Side-chain changes in a minibinder against a HicB family antitoxin

The target was a bacterial HicB family antitoxin from a type II toxin-antitoxin system. Its site combined strands bearing both hydrophobic and charged side chains, the neighbouring loops, and a stretch of helix.

Target sequence: MLTYKAMYKFLDEGVHGEVLDFPGTITFAETLEKTRKSLSAALVDMAETNLQNGESLPQPNPTITDPESDLEEPIYLLLNATPHIQIIPDLATS

Starting binder, 92 residues: SRMAVKRAIQQLLRRLEAMDPKDKKEMKAILKRMQELAEEMAPYISPGMLQNLRNSAEEFVQDFEHWKPEGASFVKKAVGRFLKFMIQVMSQ

Here is the predicted structure of the unmutated complex.
């Protein structure tokens, strides 16, 4: 389980969500709850794509922040544990 | 070609950086071009990455019609970060 930093910006017409330490992981939705859910799904999609391409995941940066954020909170990468997908972490006994 | 697509995304980023944040017409044109370039990336990236780019670009387009002028600077910065990500993907 990896922990990244989510940021949210509350706009009049919806909420921008972004994972600051995972570039390209961005979503918009009508409410904070919908944005949280969509951002978690986008984070999984992005991570699975990296792993399928044989690429490592971005390293979490617990100190990352954006002063324009309205809210920042931990977001957890919840990968589907498929037994035949352990390509990158065959050395991961961390 | 892969280089031609990458250069087009870099040009779009420069266009975005130069725009007046309050120019809705220009932002709409930039977002439309961003969607087109994401599709042009298709021969060079995995199907999973293509779908990720489509989803993110569609969300920017769908929400843009309702943004307020005071949020324009933030939206410009967010789109800029996404274009930089697209460039990074094409650099591998």
């Amino acid at each position: 389980m990896l922990t990244y930093k989510a940021m949210y910006k509350f706009l009049d017409e919806g909420v921008h969500g972004e994972v600051l330490d995972f570039p390209g992981t961005i979503t918009f939705a009508e409410t904070l709850e919908k944005t949280r859910k969509s951002l978690s799904a986008a984070l999984v999609d992005m991570a699975e794509t990296n792993l399928q391409n044989g690429e490592s995941l971005p390293q979490p940066n617990p100190t990352i922040t954006d002063p324009e954020s309205d809210l920042e909170e931990p977001i957890y990468l919840l990968l589907n544990a498929t037994p035949h997908i352990q390509i990158i972490p065959d050395l991961a006994t961390s | 070609s892969r280089m031609a697509v990458k250069r087009a995304i870099q040009q779009l980023l420069r266009r975005l950086e130069a725009m007046d944040p309050k120019d809705k017409k220009e932002m709409k044109a930039i977002l439309k071009r961003m969607q087109e370039l994401a599709e042009e990336m298709a021969p060079y990236i995995s199907p999973g990455m293509l779908q990720n780019l489509r989803n993110s670009a569609e969300e920017f387009v769908q929400d843009f019609e309702h943004w307020k002028p005071e949020g324009a600077s933030f939206v410009k910065k967010a789109v800029g970060r996404f274009l930089k990500f697209m460039i990074q993907v094409m650099s591998q």

Structures and binding changes alike were computed, not measured in the lab.

The binder engaged through its third and fourth helices. Helix 3 ran from the target's helical Met46 and Thr49, across strand residues Ile26, Thr27 and Phe28, to Glu13 in a loop. Helix 4 covered the target's Met7, Lys9, His16 and Glu18 and its loop at Pro23 and Gly24. Every mutation below was in the binder, and each step was built on and compared with the baseline, meaning the best design up to that point.

1. Glu59Leu was paired with Lys77Asn. Glu59, in helix 3, had hydrogen bonded to target Thr27 and the Phe28 backbone, while Lys77, in helix 4, had formed a salt bridge with target Glu68. Introduced into the baseline, the pair produced no net change in predicted binding and was not kept. Leu59 rested on Thr27, Asn77 only grazed Glu68, and binder Ser56 and Phe74 picked up target Ile26 and Glu68, respectively. Perhaps the polar contacts were worth little, or the new packing offset their loss.

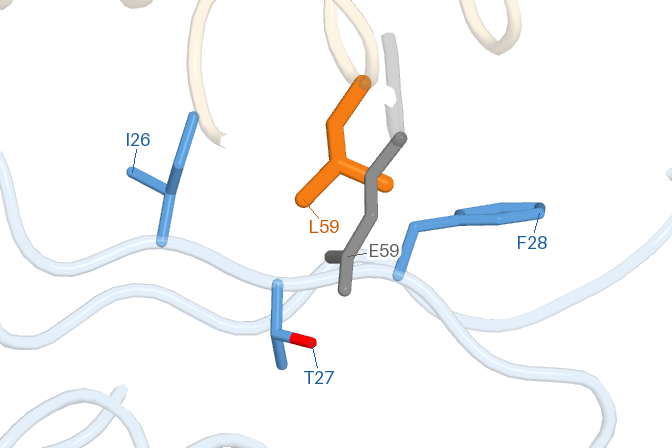
Glu59Leu, with the old side chain gray, the new one orange, and target Ile26, Thr27 and Phe28 blue. Each close-up shows one of several predicted models, with close polar atoms joined by dashes; the text goes by what most predictions agree on, which may be fewer bonds.

2. Asp63Glu and Phe85Asp came together. Asp63, in helix 3, had touched target Phe28, and Phe85, in helix 4, had lain against target Pro23, Gly24 and Met46. According to the structural model, the pair sharply decreased binding. No reliable pose emerged. A carboxylate probably suited that largely nonpolar patch poorly, though either mutation could have contributed.

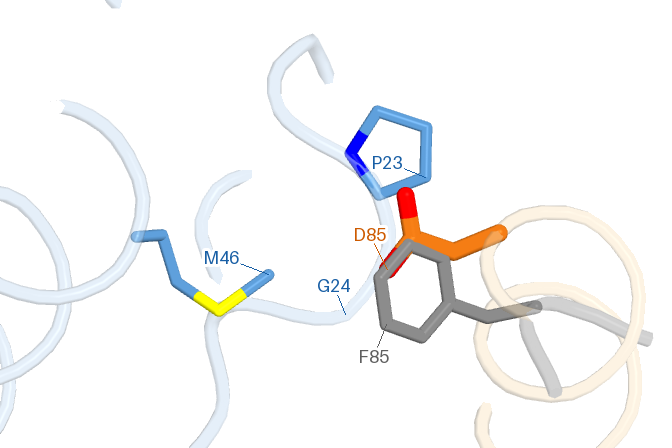
Phe85Asp beside target Pro23, Gly24 and Met46.

3. Phe85Glu alone replaced the ring that had covered target Pro23, Gly24 and Met46. The variant showed reduced binding in the prediction. Its placement was uncertain, but the loss belonged to this one position, plausibly because glutamate gave up the ring's packing and is costly to strip of water.

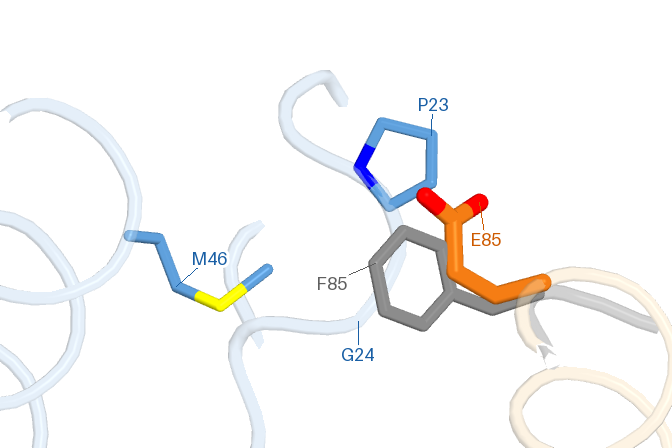
Phe85Glu, laid onto the baseline pose, with target Pro23, Gly24 and Met46.

4. His66Asn accompanied Phe85Ile. His66, in helix 3, had leaned on and hydrogen bonded to target Glu13, and Phe85 had occupied the patch around target Pro23. Were the binder to take on both, the expected result would be a large loss of binding. The new contacts could not be assigned. A branched aliphatic group may have been a poor substitute for a flat ring, but the missing histidine could also have mattered.

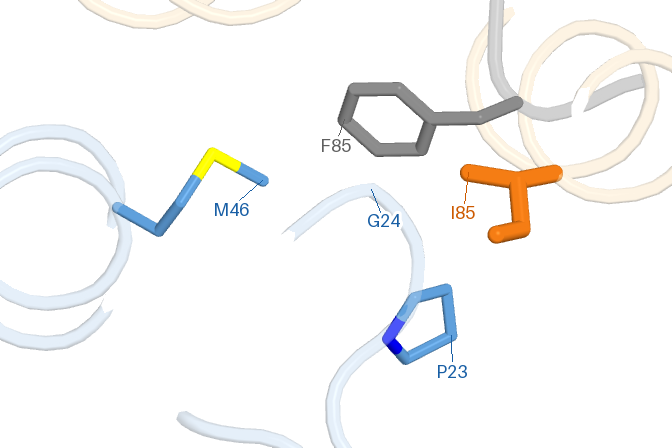
Phe85Ile near target Pro23, Gly24 and Met46.

5. Arg81Lys changed the helix 4 residue that had packed against target Glu18 and formed a salt bridge with it. The prediction flagged a possible affinity loss. The complex had no dependable geometry. Since lysine kept the charge, arginine's longer reach or its flat, hydrogen-bonding guanidinium group was probably what counted.

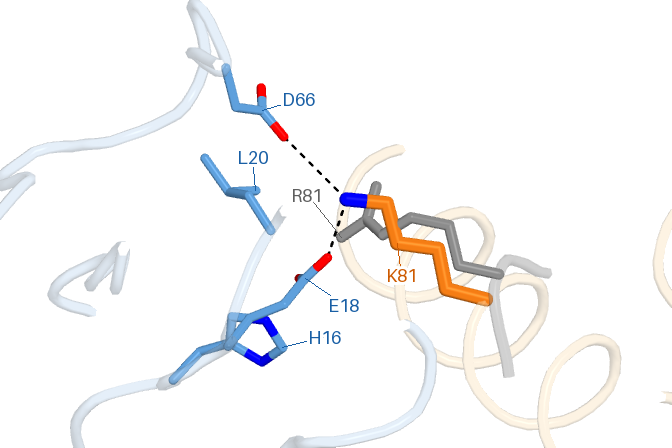
Arg81Lys with target His16, Glu18, Leu20 and Asp66.

6. Met49His and Asn52Lys altered helix 3 where it faced the target's helix. Met49 had touched target Thr49, while Asn52 had hydrogen bonded to that threonine and packed against target Met46. The modelled complex was likely no different in strength from the baseline's, so neither was retained. His49 still met Thr49, Lys52 lay against target Asp45, and binder Ser56 gained target Ile26. These contacts may have made up for those of the asparagine.

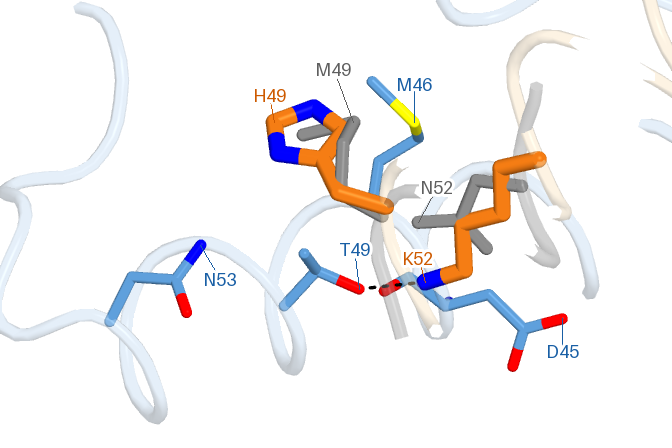
Asn52Lys and Met49His with target Asp45, Met46, Thr49 and Asn53.

7. Phe82Trp enlarged a helix 4 ring that had rested on target Ile26. Introduced into the baseline, it produced a loss in predicted binding. The tryptophan could not be placed with confidence, and one reasonable reading was that the space beside Ile26 was too tight for an indole.

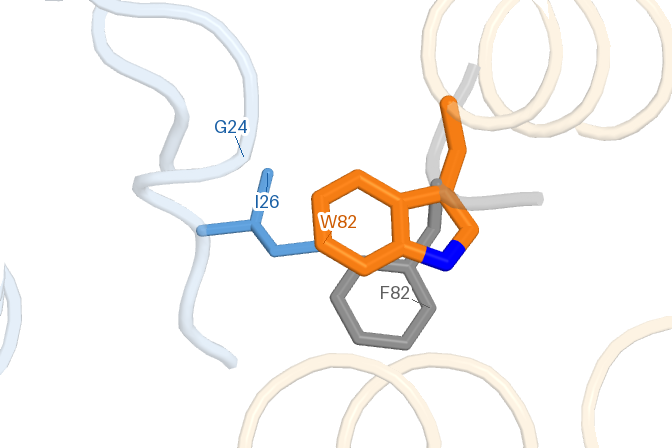
Phe82Trp beside target Gly24 and Ile26.

8. Arg81Thr put a short, neutral side chain in place of the salt bridge partner of target Glu18. According to the structural model, it greatly decreased binding. There was no trustworthy pose to inspect. Threonine lacked both charge and reach, which could explain why it fared worse than lysine.

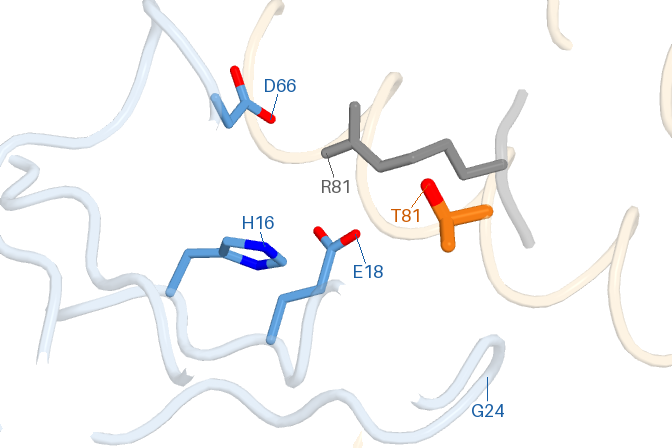
Arg81Thr with target His16, Glu18, Gly24 and Asp66.

9. Asn52Met replaced the amide that had hydrogen bonded to target Thr49 and touched target Met46. The variant showed much reduced binding in the prediction, and its contacts remained unresolved. Given that lysine had been tolerated alongside Met49His, this position seemed to prefer a polar group near target Asp45 and Thr49.

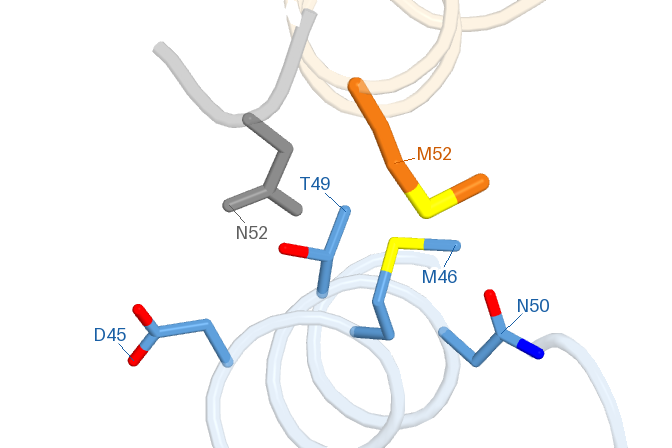
Asn52Met with target Asp45, Met46, Thr49 and Asn50.

10. Glu59Met was combined with Phe85Leu. The glutamate had hydrogen bonded to target Thr27 and Phe28, and the ring had covered target Pro23, Gly24 and Met46. Were the binder to adopt both, the computed result would be a severe loss of binding. No clear arrangement was found. Earlier steps made removal of Phe85 the natural suspect, although this pair could not establish that.

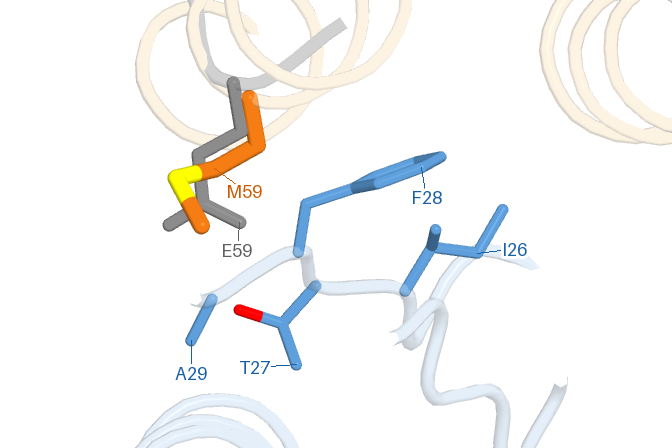
Glu59Met, laid onto the baseline pose, with target Ile26, Thr27, Phe28 and Ala29.

11. Phe60Arg swapped out a helix 3 ring that had packed against target Ile26. The model flagged a possible drop in affinity. Where the arginine would sit was unclear, but a charged group presumably made a poor neighbour for an exposed isoleucine.

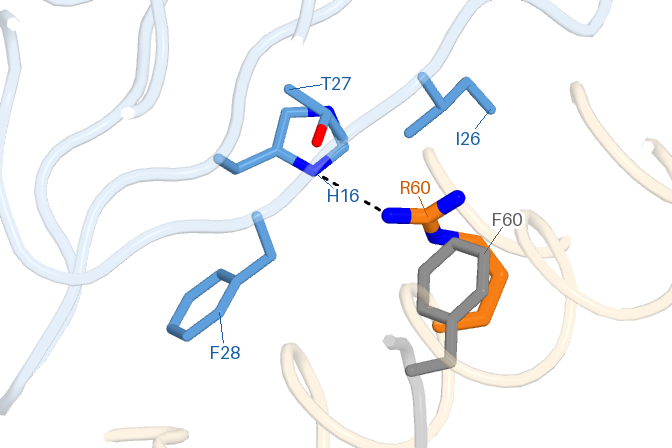
Phe60Arg with target His16, Ile26, Thr27 and Phe28.

12. Glu59Ala trimmed to a methyl group the side chain that had hydrogen bonded to target Thr27 and the Phe28 backbone. The modelled complex was likely far tighter, and this variant became the baseline. Ala59 sat against target Ile26 and Thr27. Binder Gln62 gained target Phe28, while binder Asp63 moved from that ring to target Leu11 and His16. The small residue probably let helix 3 settle against the strand without burying a charge. Leucine in step 1 may have been too bulky to do so, though Lys77Asn clouded that comparison.

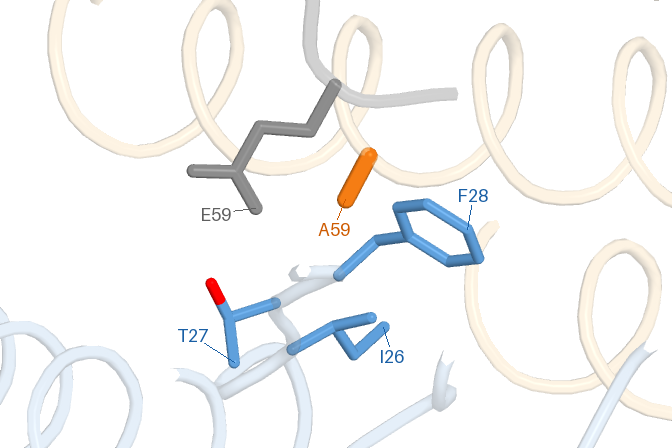
Glu59Ala beside target Ile26, Thr27 and Phe28.

13. Asp63Leu changed a residue that by then touched target Leu11 and His16 and hydrogen bonded to the latter. Introduced into the baseline, it produced a gain in predicted binding and was carried forward with Glu59Ala. Leu63 kept both neighbours without the hydrogen bond. Binder His66 gained target Leu11, and binder Trp67 gained target Lys9 and Leu11, while binder His66 and Lys68 lost contacts with target Asp12. A nonpolar side chain likely matched Leu11 better than a carboxylate had.

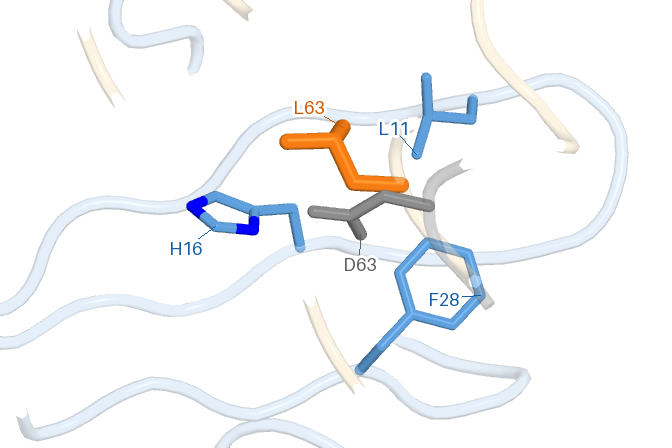
Asp63Leu with target Leu11, His16 and Phe28.

14. Trp67Ala removed an indole in a binder loop that had lain on target Lys9 and Leu11. According to the structural model, it left binding essentially unaffected, and the baseline stood. Ala67 scarcely reached Leu11, and binder Lys68 regained target Asp12. Despite its size, the tryptophan apparently added little that could not be replaced.

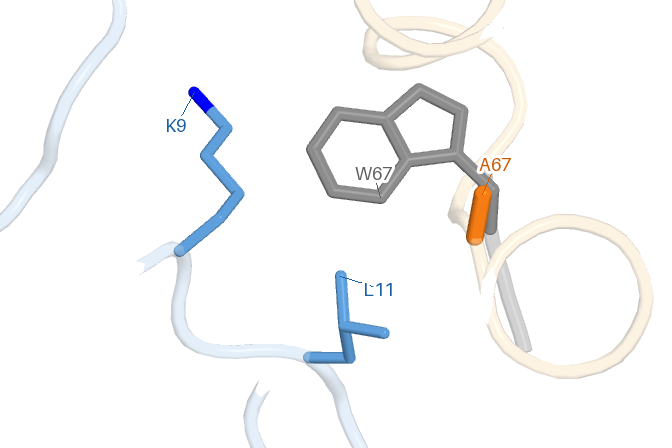
Trp67Ala near target Lys9 and Leu11.

15. His66Lys came with Phe85Val. His66 had packed among target Leu11, Glu13 and Phe28, and Phe85 still covered target Pro23, Gly24 and Met46. The variant showed greatly reduced binding in the prediction, with no well-defined pose. Valine may have been too small for the ring's patch, and any attraction between Lys66 and Glu13 evidently fell short, but the two effects were not separated.

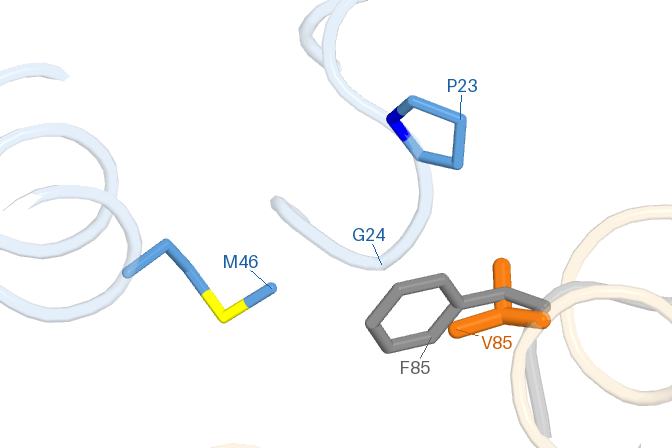
Phe85Val, laid onto the baseline pose, with target Pro23, Gly24 and Met46.

16. Phe60Tyr and Phe74Asp changed a ring in each interface helix. Phe60 had met target Ile26, while Phe74 had spanned target Met7, Lys9, His16 and Glu68. Were the binder to take on both, the expected result would be a steep loss of binding. Neither new side chain could be located reliably. Aspartate plausibly sacrificed broad packing and repelled Glu68, while the tyrosine hydroxyl may have added its own penalty.

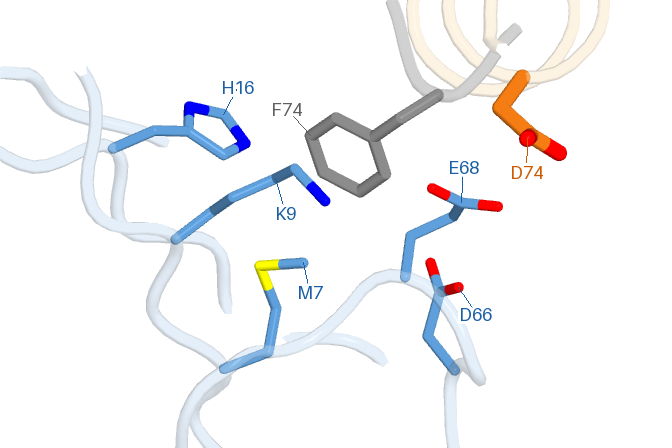
Phe74Asp with target Met7, Lys9, His16, Asp66 and Glu68.

17. Met49Ala shortened the helix 3 side chain that had rested on target Thr49. The prediction flagged it as possibly neutral for affinity, and it was not kept. Ala49 just brushed Thr49, binder Leu63 gained target Phe28, and binder Trp67 left target Lys9 and Leu11. With histidine also tolerated in step 6, position 49 looked peripheral.

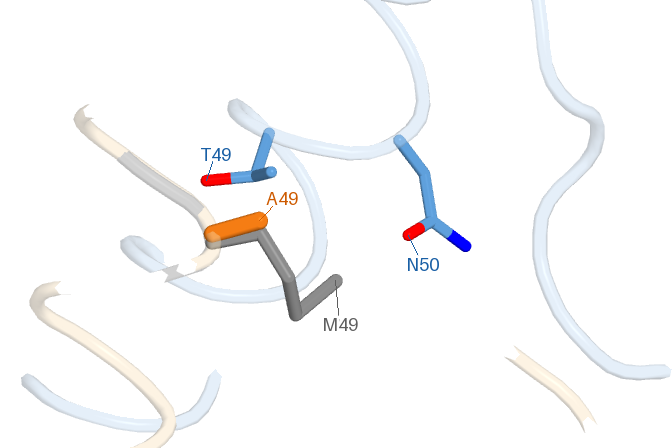
Met49Ala beside target Thr49 and Asn50.

18. Gln62Met replaced a helix 3 amide that had lain against target Phe28. The modelled complex was likely about as tight as before, so the glutamine stayed. Met62 held the same contact, binder Leu63 also reached Phe28, and binder Trp67 lost target Lys9 and Leu11. Either side chain seemed able to cover the ring adequately.

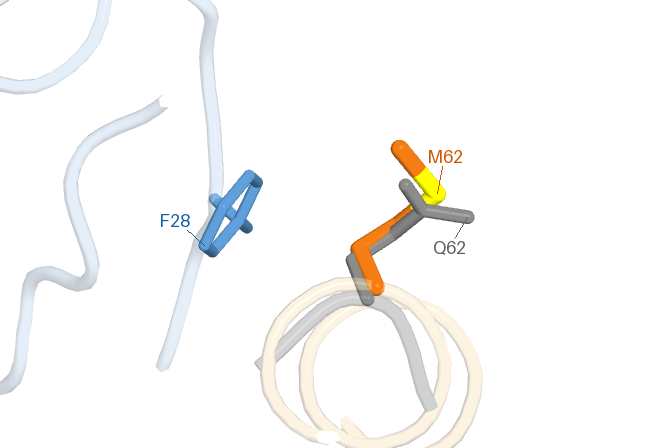
Gln62Met next to target Phe28.

19. Phe60Leu was paired with Gly71Gln. Phe60 had packed against target Ile26, whereas Gly71, in a binder loop, had made no consistent target contact. Introduced into the baseline, the pair produced a gain in predicted binding, and both were kept. Leu60 stayed on Ile26, and Gln71 only skimmed target Lys9, Phe10 and Leu11. Binder Asn52 gained a hydrogen bond to the target's Asp45 backbone, binder Leu63 and Lys68 reached target Phe28 and Asp12, respectively, and binder Trp67 released Lys9 and Leu11. A smaller hydrophobe may have seated helix 3 better, or replacing glycine may have steadied the loop, but neither mutation was tested alone.

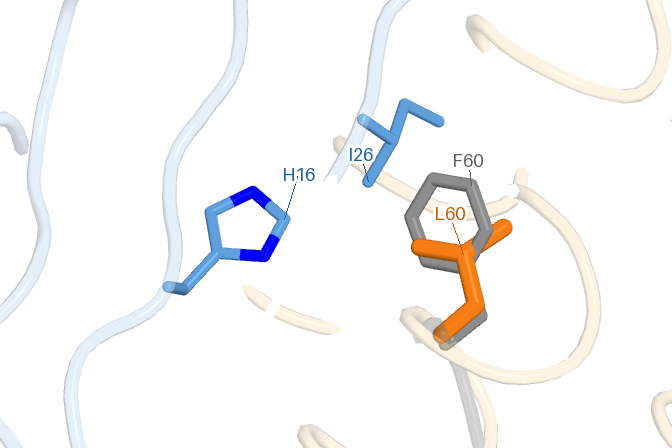
Phe60Leu with target His16 and Ile26.

The best design of the series carried Glu59Ala, Phe60Leu, Asp63Leu and Gly71Gln. It was predicted to bind far better than the start, with a confidently modelled interface.

Final binder: SRMAVKRAIQQLLRRLEAMDPKDKKEMKAILKRMQELAEEMAPYISPGMLQNLRNSAEALVQLFEHWKPEQASFVKKAVGRFLKFMIQVMSQ

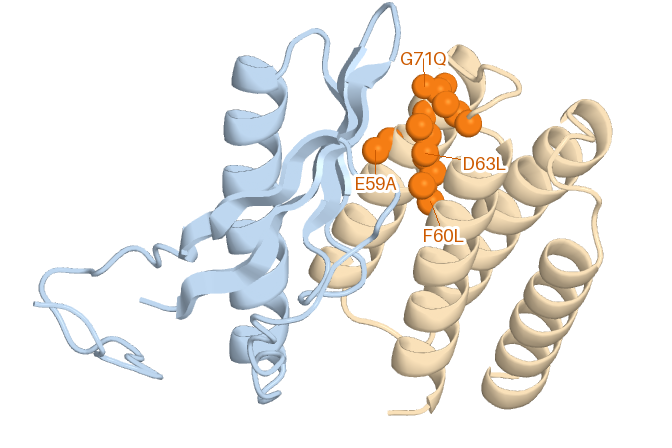
The whole final complex, with the target pale blue, the binder pale orange, and side chains that differ from the start as orange spheres.

Overall, the predictions favored a compact, nonpolar face on binder helix 3: alanine at 59 against target Ile26 and Thr27, leucine at 63 against target Leu11, His16 and Phe28, and a hydrophobe at 60, where leucine did best in the company of Gln71. The acids at 59 and 63 were worth replacing even though they made hydrogen bonds. On helix 4, the predictions favored Arg81 opposite target Glu18, Phe82 on target Ile26, and Phe85 over target Pro23, Gly24 and Met46. Keeping binder Phe74 and His66 also looked prudent, although they were changed only in pairs. Binder position 52 appeared to need a polar side chain, while 49, 62 and 67 tolerated the changes tried. The things to avoid were charge at binder positions 60 or 85, extra bulk at 82, methionine at 52, and shorter substitutes for arginine at 81.